Researcher: The binder covers a largely helical surface of a ribonucleoside-diphosphate reductase from a viral metagenome, where hydrophobic side chains lie among charged ones and loops.

The target sequence is: MKEEWIGRMGQELALNHLENIEVKIKGKKMKLQRPETLNSFTTKVPTGFGNLYITVTELDSKPFEVFCTIGKSGASIMAKAEVTGRLVSLALRHEVPLEDIIDQLINISGGEPLAWKKTVIKSIPDAVGKVLKEKYLNKEEPNAL

The starting design, a 63-residue minibinder, is: DDDDDAVREFEELMKQMFKIFELVLSRFASDDDDDDAEEAIEYFKKLLKTAYQAFWEDFLKRD

Modeller: All structures and effects here come from computed predictions, not measurements. Each step changes the binder and is compared with the parent, the best design so far.

Researcher: Take serine 26 to glutamine with phenylalanine 28 to tyrosine, on helix 1. Ser26 grazes target Lys26 and Gly27, while Phe28 rests on target His94 and makes backbone hydrogen bonds with Gly27 and Lys28.

Modeller: The pair is predicted to weaken binding. No reliable pose emerges, and neither change can be singled out.

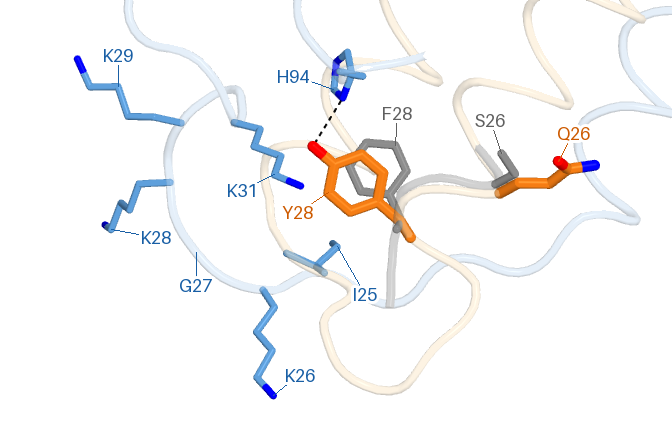
Serine 26 to glutamine and phenylalanine 28 to tyrosine near target Lys26, Gly27 and His94, with old side chains gray, new ones orange and target residues blue. Only one of the repeated predictions is pictured each time, with dashes for its possible hydrogen bonds; a bond that most other predictions lack is treated as absent in the text.

Researcher: What about leucine 47 to glutamate, on helix 2? The leucine packs against target Val83, Arg86 and Leu87.

Modeller: The modelled interface deteriorates sharply, leaving the binder's placement uncertain. Burying a charge against valine and leucine probably costs more than the nearby arginine can repay.

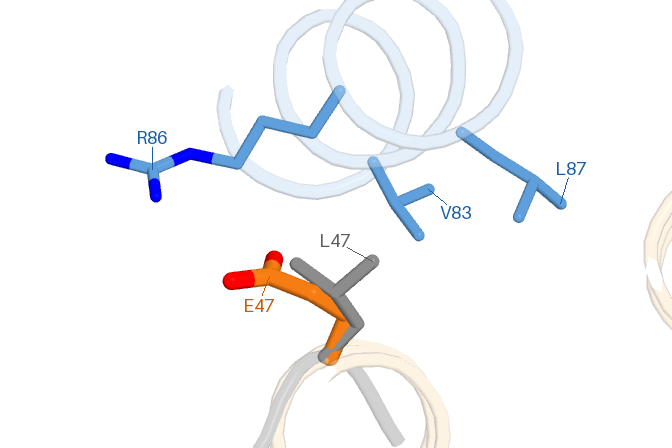
Leucine 47 to glutamate beside target Val83, Arg86 and Leu87.

Researcher: And phenylalanine 21 to tyrosine with tyrosine 43 to lysine? Phe21 touches target Leu18 and Leu90, and Tyr43 touches target Arg86 and Leu90.

Modeller: Together they are predicted to weaken binding greatly, with no dependable pose. A hydroxyl among leucines could be costly, but this step cannot separate the changes.

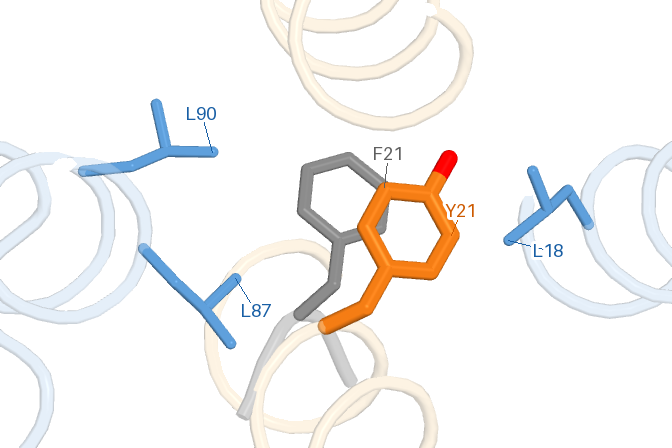
Phenylalanine 21 to tyrosine among target Leu18, Leu87 and Leu90.

Researcher: Suppose only that contact with target Arg86 and Leu90 is altered, by tyrosine 43 to arginine.

Modeller: The modelled interface deteriorates. Without a trustworthy pose, there are no contacts to explain why.

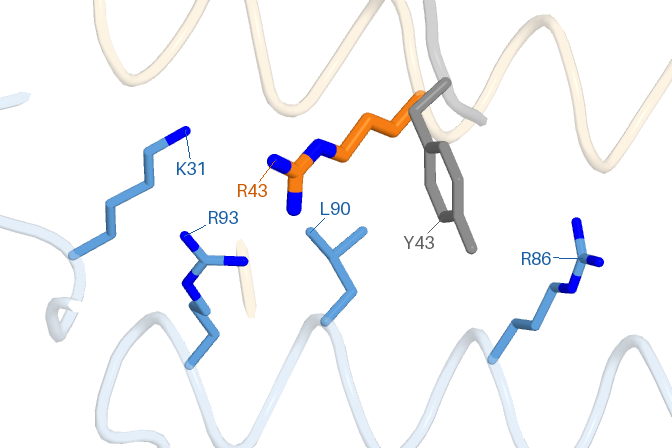
Tyrosine 43 to arginine near target Lys31, Arg86, Leu90 and Arg93.

Researcher: How does phenylalanine 55 to glutamine fare? The ring, on helix 2, only brushes target Ser76.

Modeller: It is predicted to strengthen binding, so Gln55 enters the parent. It packs against Ser76, and binder Asp58 gains a hydrogen bond to that serine. A polar side chain may suit this polar edge.

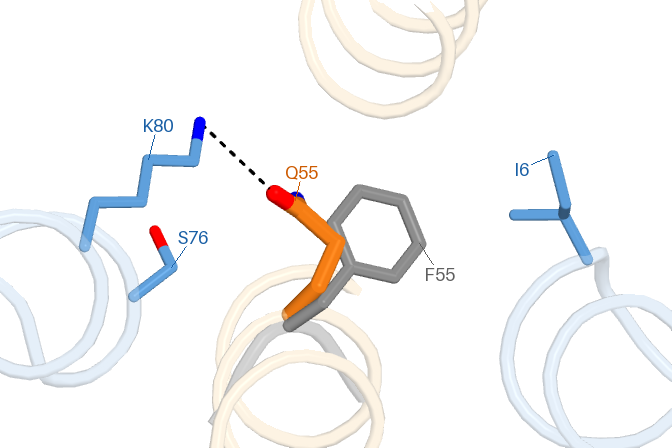
Phenylalanine 55 to glutamine near target Ile6, Ser76 and Lys80.

Researcher: Consider aspartate 3 to tryptophan with leucine 47 to arginine. Asp3 has no lasting target contact, and Leu47 lies against target Val83, Arg86 and Leu87.

Modeller: Predicted binding weakens greatly, and the pose is unresolved. I suspect the charge placed in a hydrophobic site beside Arg86, though the tryptophan may contribute.

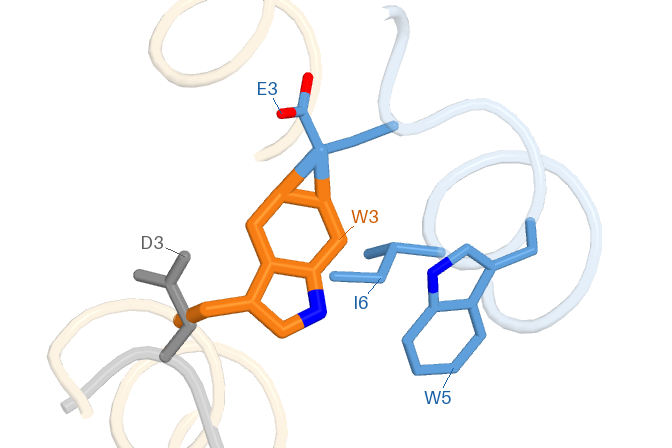
Aspartate 3 to tryptophan near target Glu3, Trp5 and Ile6.

Researcher: What of leucine 23 to glycine? This helix 1 leucine covers target Val96 and Asp100.

Modeller: The modelled interface deteriorates severely, with no settled pose. Glycine removes the packing side chain and may also loosen the helix.

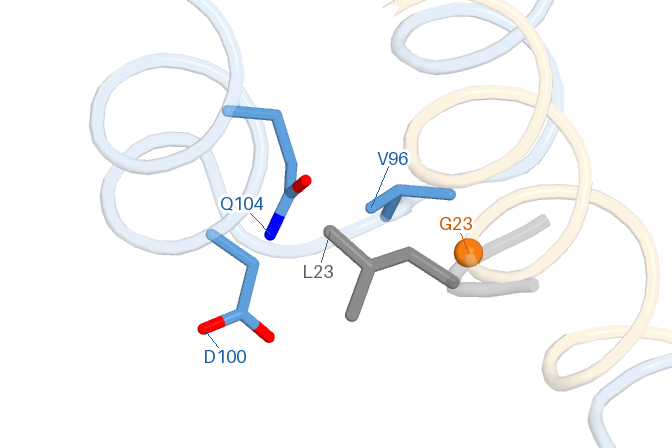
Leucine 23 to glycine near target Val96, Asp100 and Gln104.

Researcher: And phenylalanine 28 to valine, where the ring leans on target His94?

Modeller: That is predicted to weaken binding. Valine still reaches His94, but binder Arg27 loses its hydrogen bond to that residue's backbone. The ring may help hold this end of the helix in place.

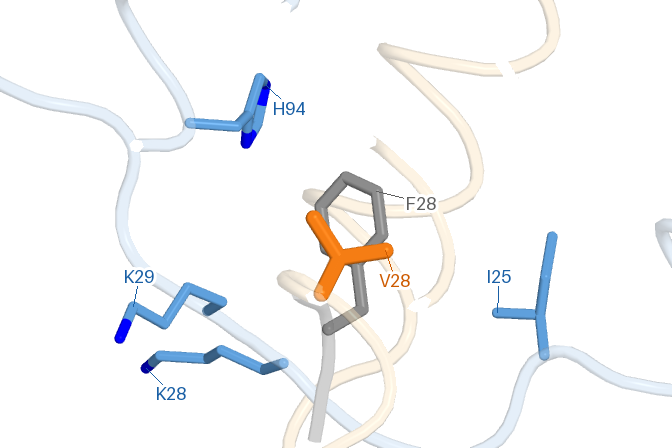
Phenylalanine 28 to valine near target Ile25, Lys28, Lys29 and His94.

Researcher: Does leucine 47 to phenylalanine suit the site formed by target Val83, Arg86 and Leu87?

Modeller: The modelled interface deteriorates badly, and no convincing pose remains. The ring is hydrophobic but probably too bulky.

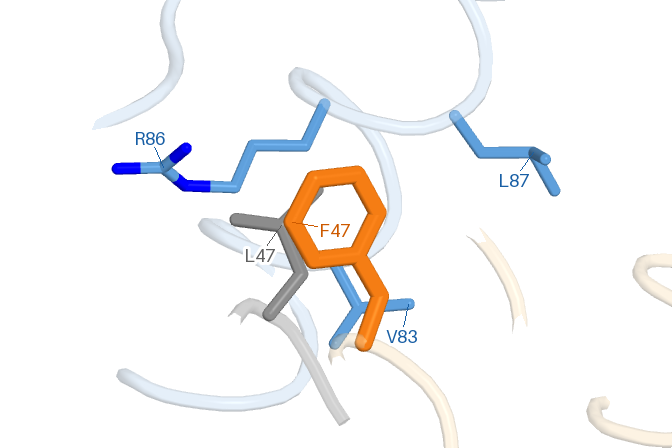
Phenylalanine replacing leucine 47 beside target Val83, Arg86 and Leu87.

Researcher: Then leucine 47 to isoleucine, against the same three residues?

Modeller: Predicted binding weakens, though less than with phenylalanine. Isoleucine keeps target Val83 and Arg86 but loses Leu87. The site seems to select for shape as well as hydrophobicity.

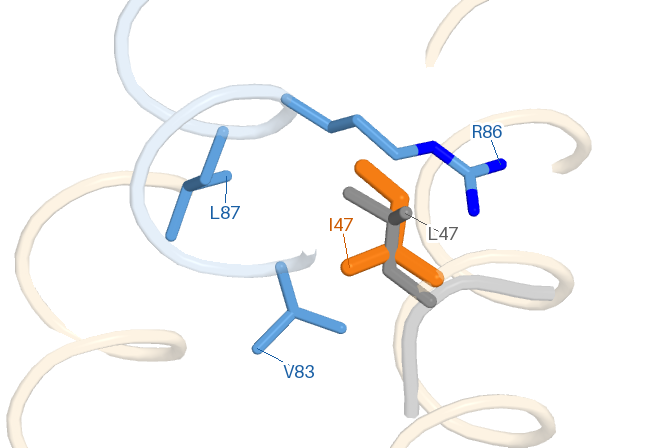
Leucine 47 to isoleucine beside target Val83, Arg86 and Leu87.

Researcher: What happens with leucine 13 to tyrosine? The leucine, on helix 1, contacts target Lys80.

Modeller: The modelled interface improves, and Tyr13 is carried forward. It packs against target Lys80 and Pro125, and hydrogen bonds to the backbone of Lys80 and Thr84 and to the Thr84 side chain. Binder Phe10 gains Lys80 and Phe21 gains Leu87, while Met17 loses Val83. The likely advantage is a ring that packs while its hydroxyl finds polar partners.

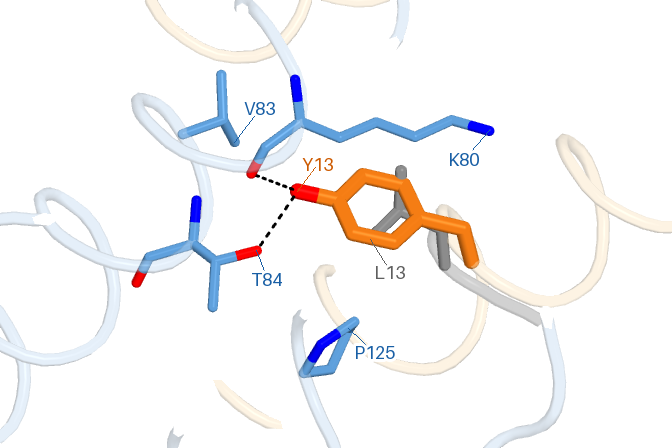
Leucine 13 to tyrosine among target Lys80, Val83, Thr84 and Pro125.

Researcher: Now take lysine 19 to arginine with tyrosine 43 to lysine. In this parent, Lys19 touches target Gln104 and Tyr43 touches target Leu90.

Modeller: Predicted binding is essentially unchanged, so the parent stays. Both contacts persist, though Lys43 sits near the like charge of target Lys31. New contacts elsewhere, including a salt bridge from binder Asp4 to target Lys2, may compensate. This casts suspicion on Tyr21 in the earlier pairing with Lys43, although the parents differ.

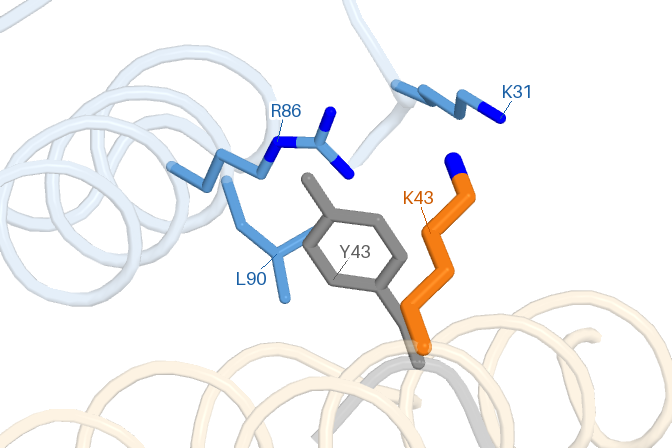
Tyrosine 43 to lysine near target Lys31, Arg86 and Leu90.

Researcher: How about glutamine 16 to valine with aspartate 36 to glutamate? Gln16 lies against target Ile108, and Asp36, on helix 2, forms a salt bridge with target Lys31.

Modeller: The pair is predicted to strengthen binding, and both changes join the parent. Val16 keeps Ile108, while Glu36 packs against target Lys29 in place of the salt bridge. Binder Phe21 and Phe44 pick up target Leu18, and Tyr52 picks up Gln11. Valine may be a better match for isoleucine, but the credit cannot be divided.

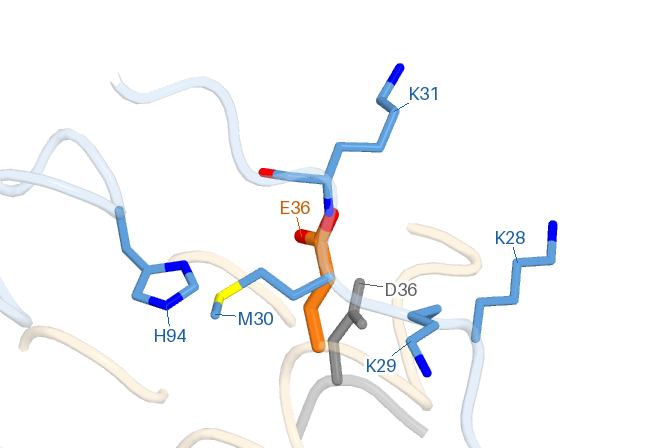
Aspartate 36 to glutamate near target Lys28, Lys29 and Lys31.

Researcher: And glutamate 38 to arginine, a helix 2 position with no persistent target contact?

Modeller: The modelled interface is about the same, and the change is not kept. Arg38 finds no partner either, which probably explains the tolerance, though binder Arg27 now lies near the like charge of target Lys29.

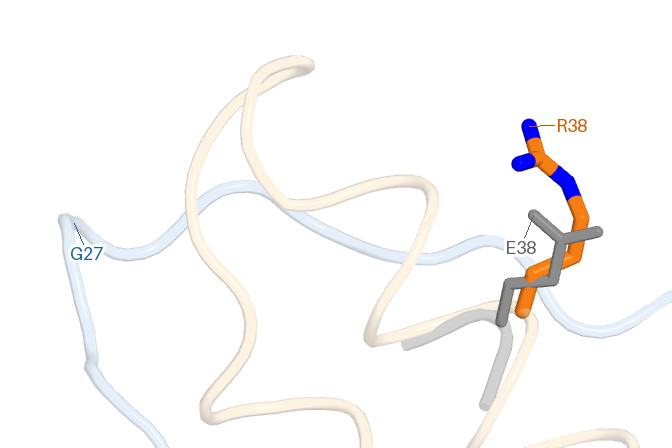
Glutamate 38 to arginine, with target Gly27.

Researcher: What about arginine 27 to leucine? The arginine hydrogen bonds to the backbone of target His94 and Glu95, and packs against His94 and Val96.

Modeller: It is predicted to weaken binding greatly. Only the Val96 contact survives. Leucine's side chain cannot donate hydrogen bonds, so an anchor at the end of the target helix is probably lost.

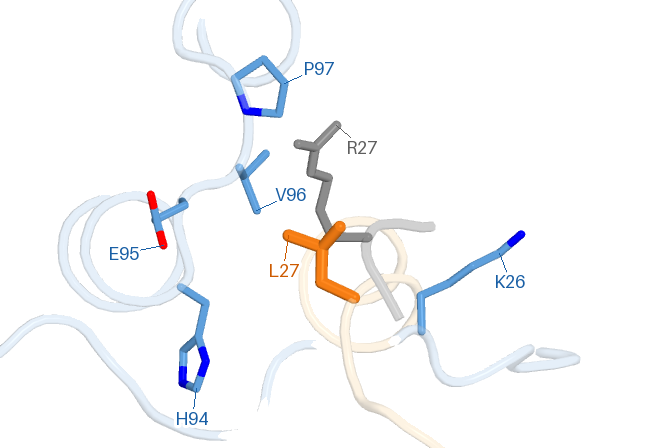
Arginine 27 to leucine beside target His94, Glu95 and Val96.

Researcher: Consider isoleucine 20 to valine, on helix 1, where the isoleucine meets target Leu87, Gln104 and Leu105.

Modeller: Predicted binding holds about level, and the parent keeps isoleucine. Valine retains Leu87 and Gln104 but falls short of Leu105, a contact that appears dispensable.

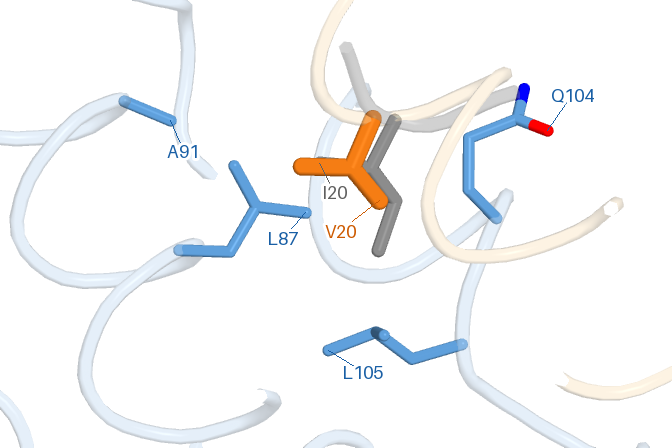
Isoleucine 20 to valine near target Leu87, Gln104 and Leu105.

Researcher: And phenylalanine 44 to leucine? This helix 2 ring spans target Leu18 and Leu87.

Modeller: The modelled interface deteriorates sharply. Leucine touches Leu87 and Leu90 but not Leu18. Binder Phe21 loses target Leu18 and Leu87, and Phe18 loses Ala14. New contacts, including a hydrogen bond from binder Gln55 to target Lys80, do not compensate. The ring probably organizes the surrounding core.

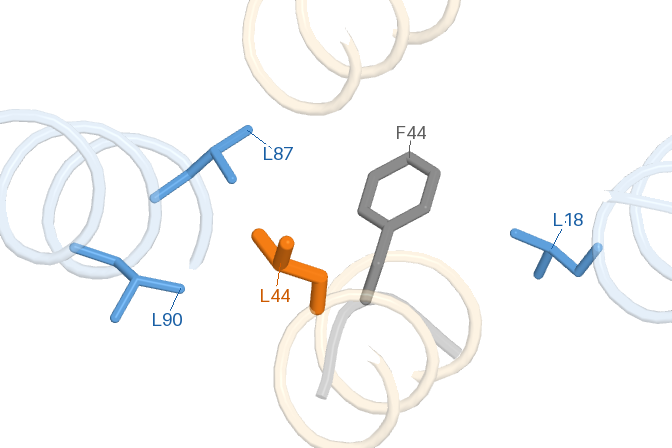
Phenylalanine 44 to leucine among target Leu18, Leu87 and Leu90.

Researcher: What of glutamate 42 to alanine with glutamine 55 to phenylalanine? Glu42 has no stable target contact, and Gln55 rests on target Ser76.

Modeller: The modelled interface hardly changes, so the parent stands. Ala42 stays clear of the target, and Phe55 only skims Ser76. Binder Asp58 loses its side-chain hydrogen bond to Ser76, and Thr50 loses target Val83. Glutamine's earlier advantage may depend on its background, or Ala42 may offset the loss.

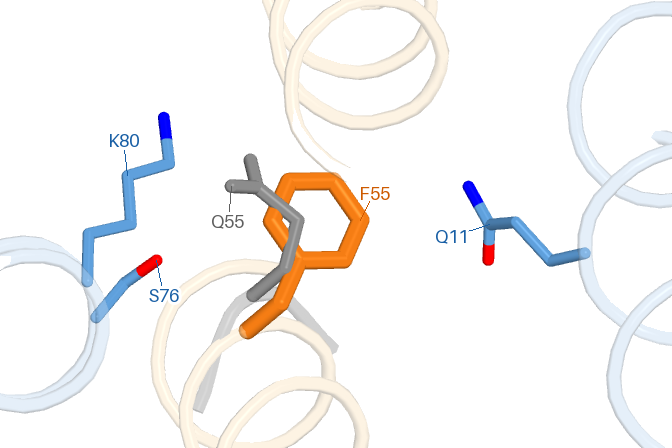
Glutamine 55 to phenylalanine near target Gln11, Ser76 and Lys80.

Researcher: Which design comes out best overall?

Modeller: The one carrying Tyr13, Val16, Glu36 and Gln55. It is predicted to bind far more strongly than the start, with a confidently modelled interface.

Its sequence is: DDDDDAVREFEEYMKVMFKIFELVLSRFASDDDDDEAEEAIEYFKKLLKTAYQAQWEDFLKRD

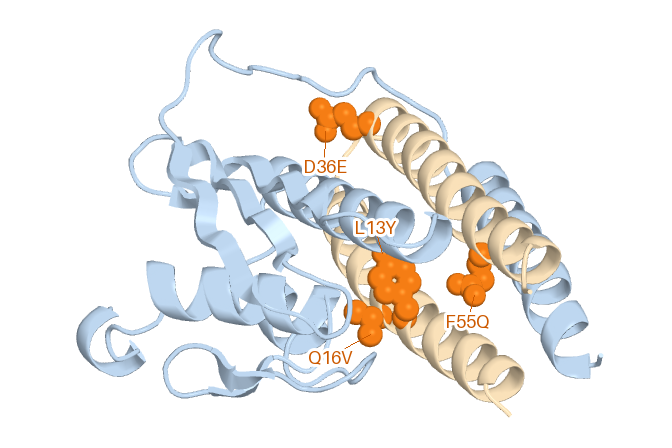
The final complex, with the target pale blue, the binder pale orange and side chains that differ from the start as orange spheres.

Researcher: So what does this target want from a binder?

Modeller: The predictions favor a closely fitted hydrophobic core over target Leu18, Val83, Leu87 and Leu90, supplied by binder Phe21, Phe44 and Leu47, with Leu23 covering target Val96. Around it, they favor hydrogen bonds from binder Tyr13 to target Lys80 and Thr84, and from Arg27 to the backbone of target His94 and Glu95, with Phe28 alongside. Val16 and Glu36 are supported only as a pair, and Gln55 more tentatively.

Binder positions 38 and 42 appear permissive, position 20 accepts valine, and position 43 gives mixed results with positive charges. The predictions argue against charge, extra bulk or altered branching at 47, a smaller side chain at 28 or 44, glycine at 23, and giving up the hydrogen bonds of Arg27.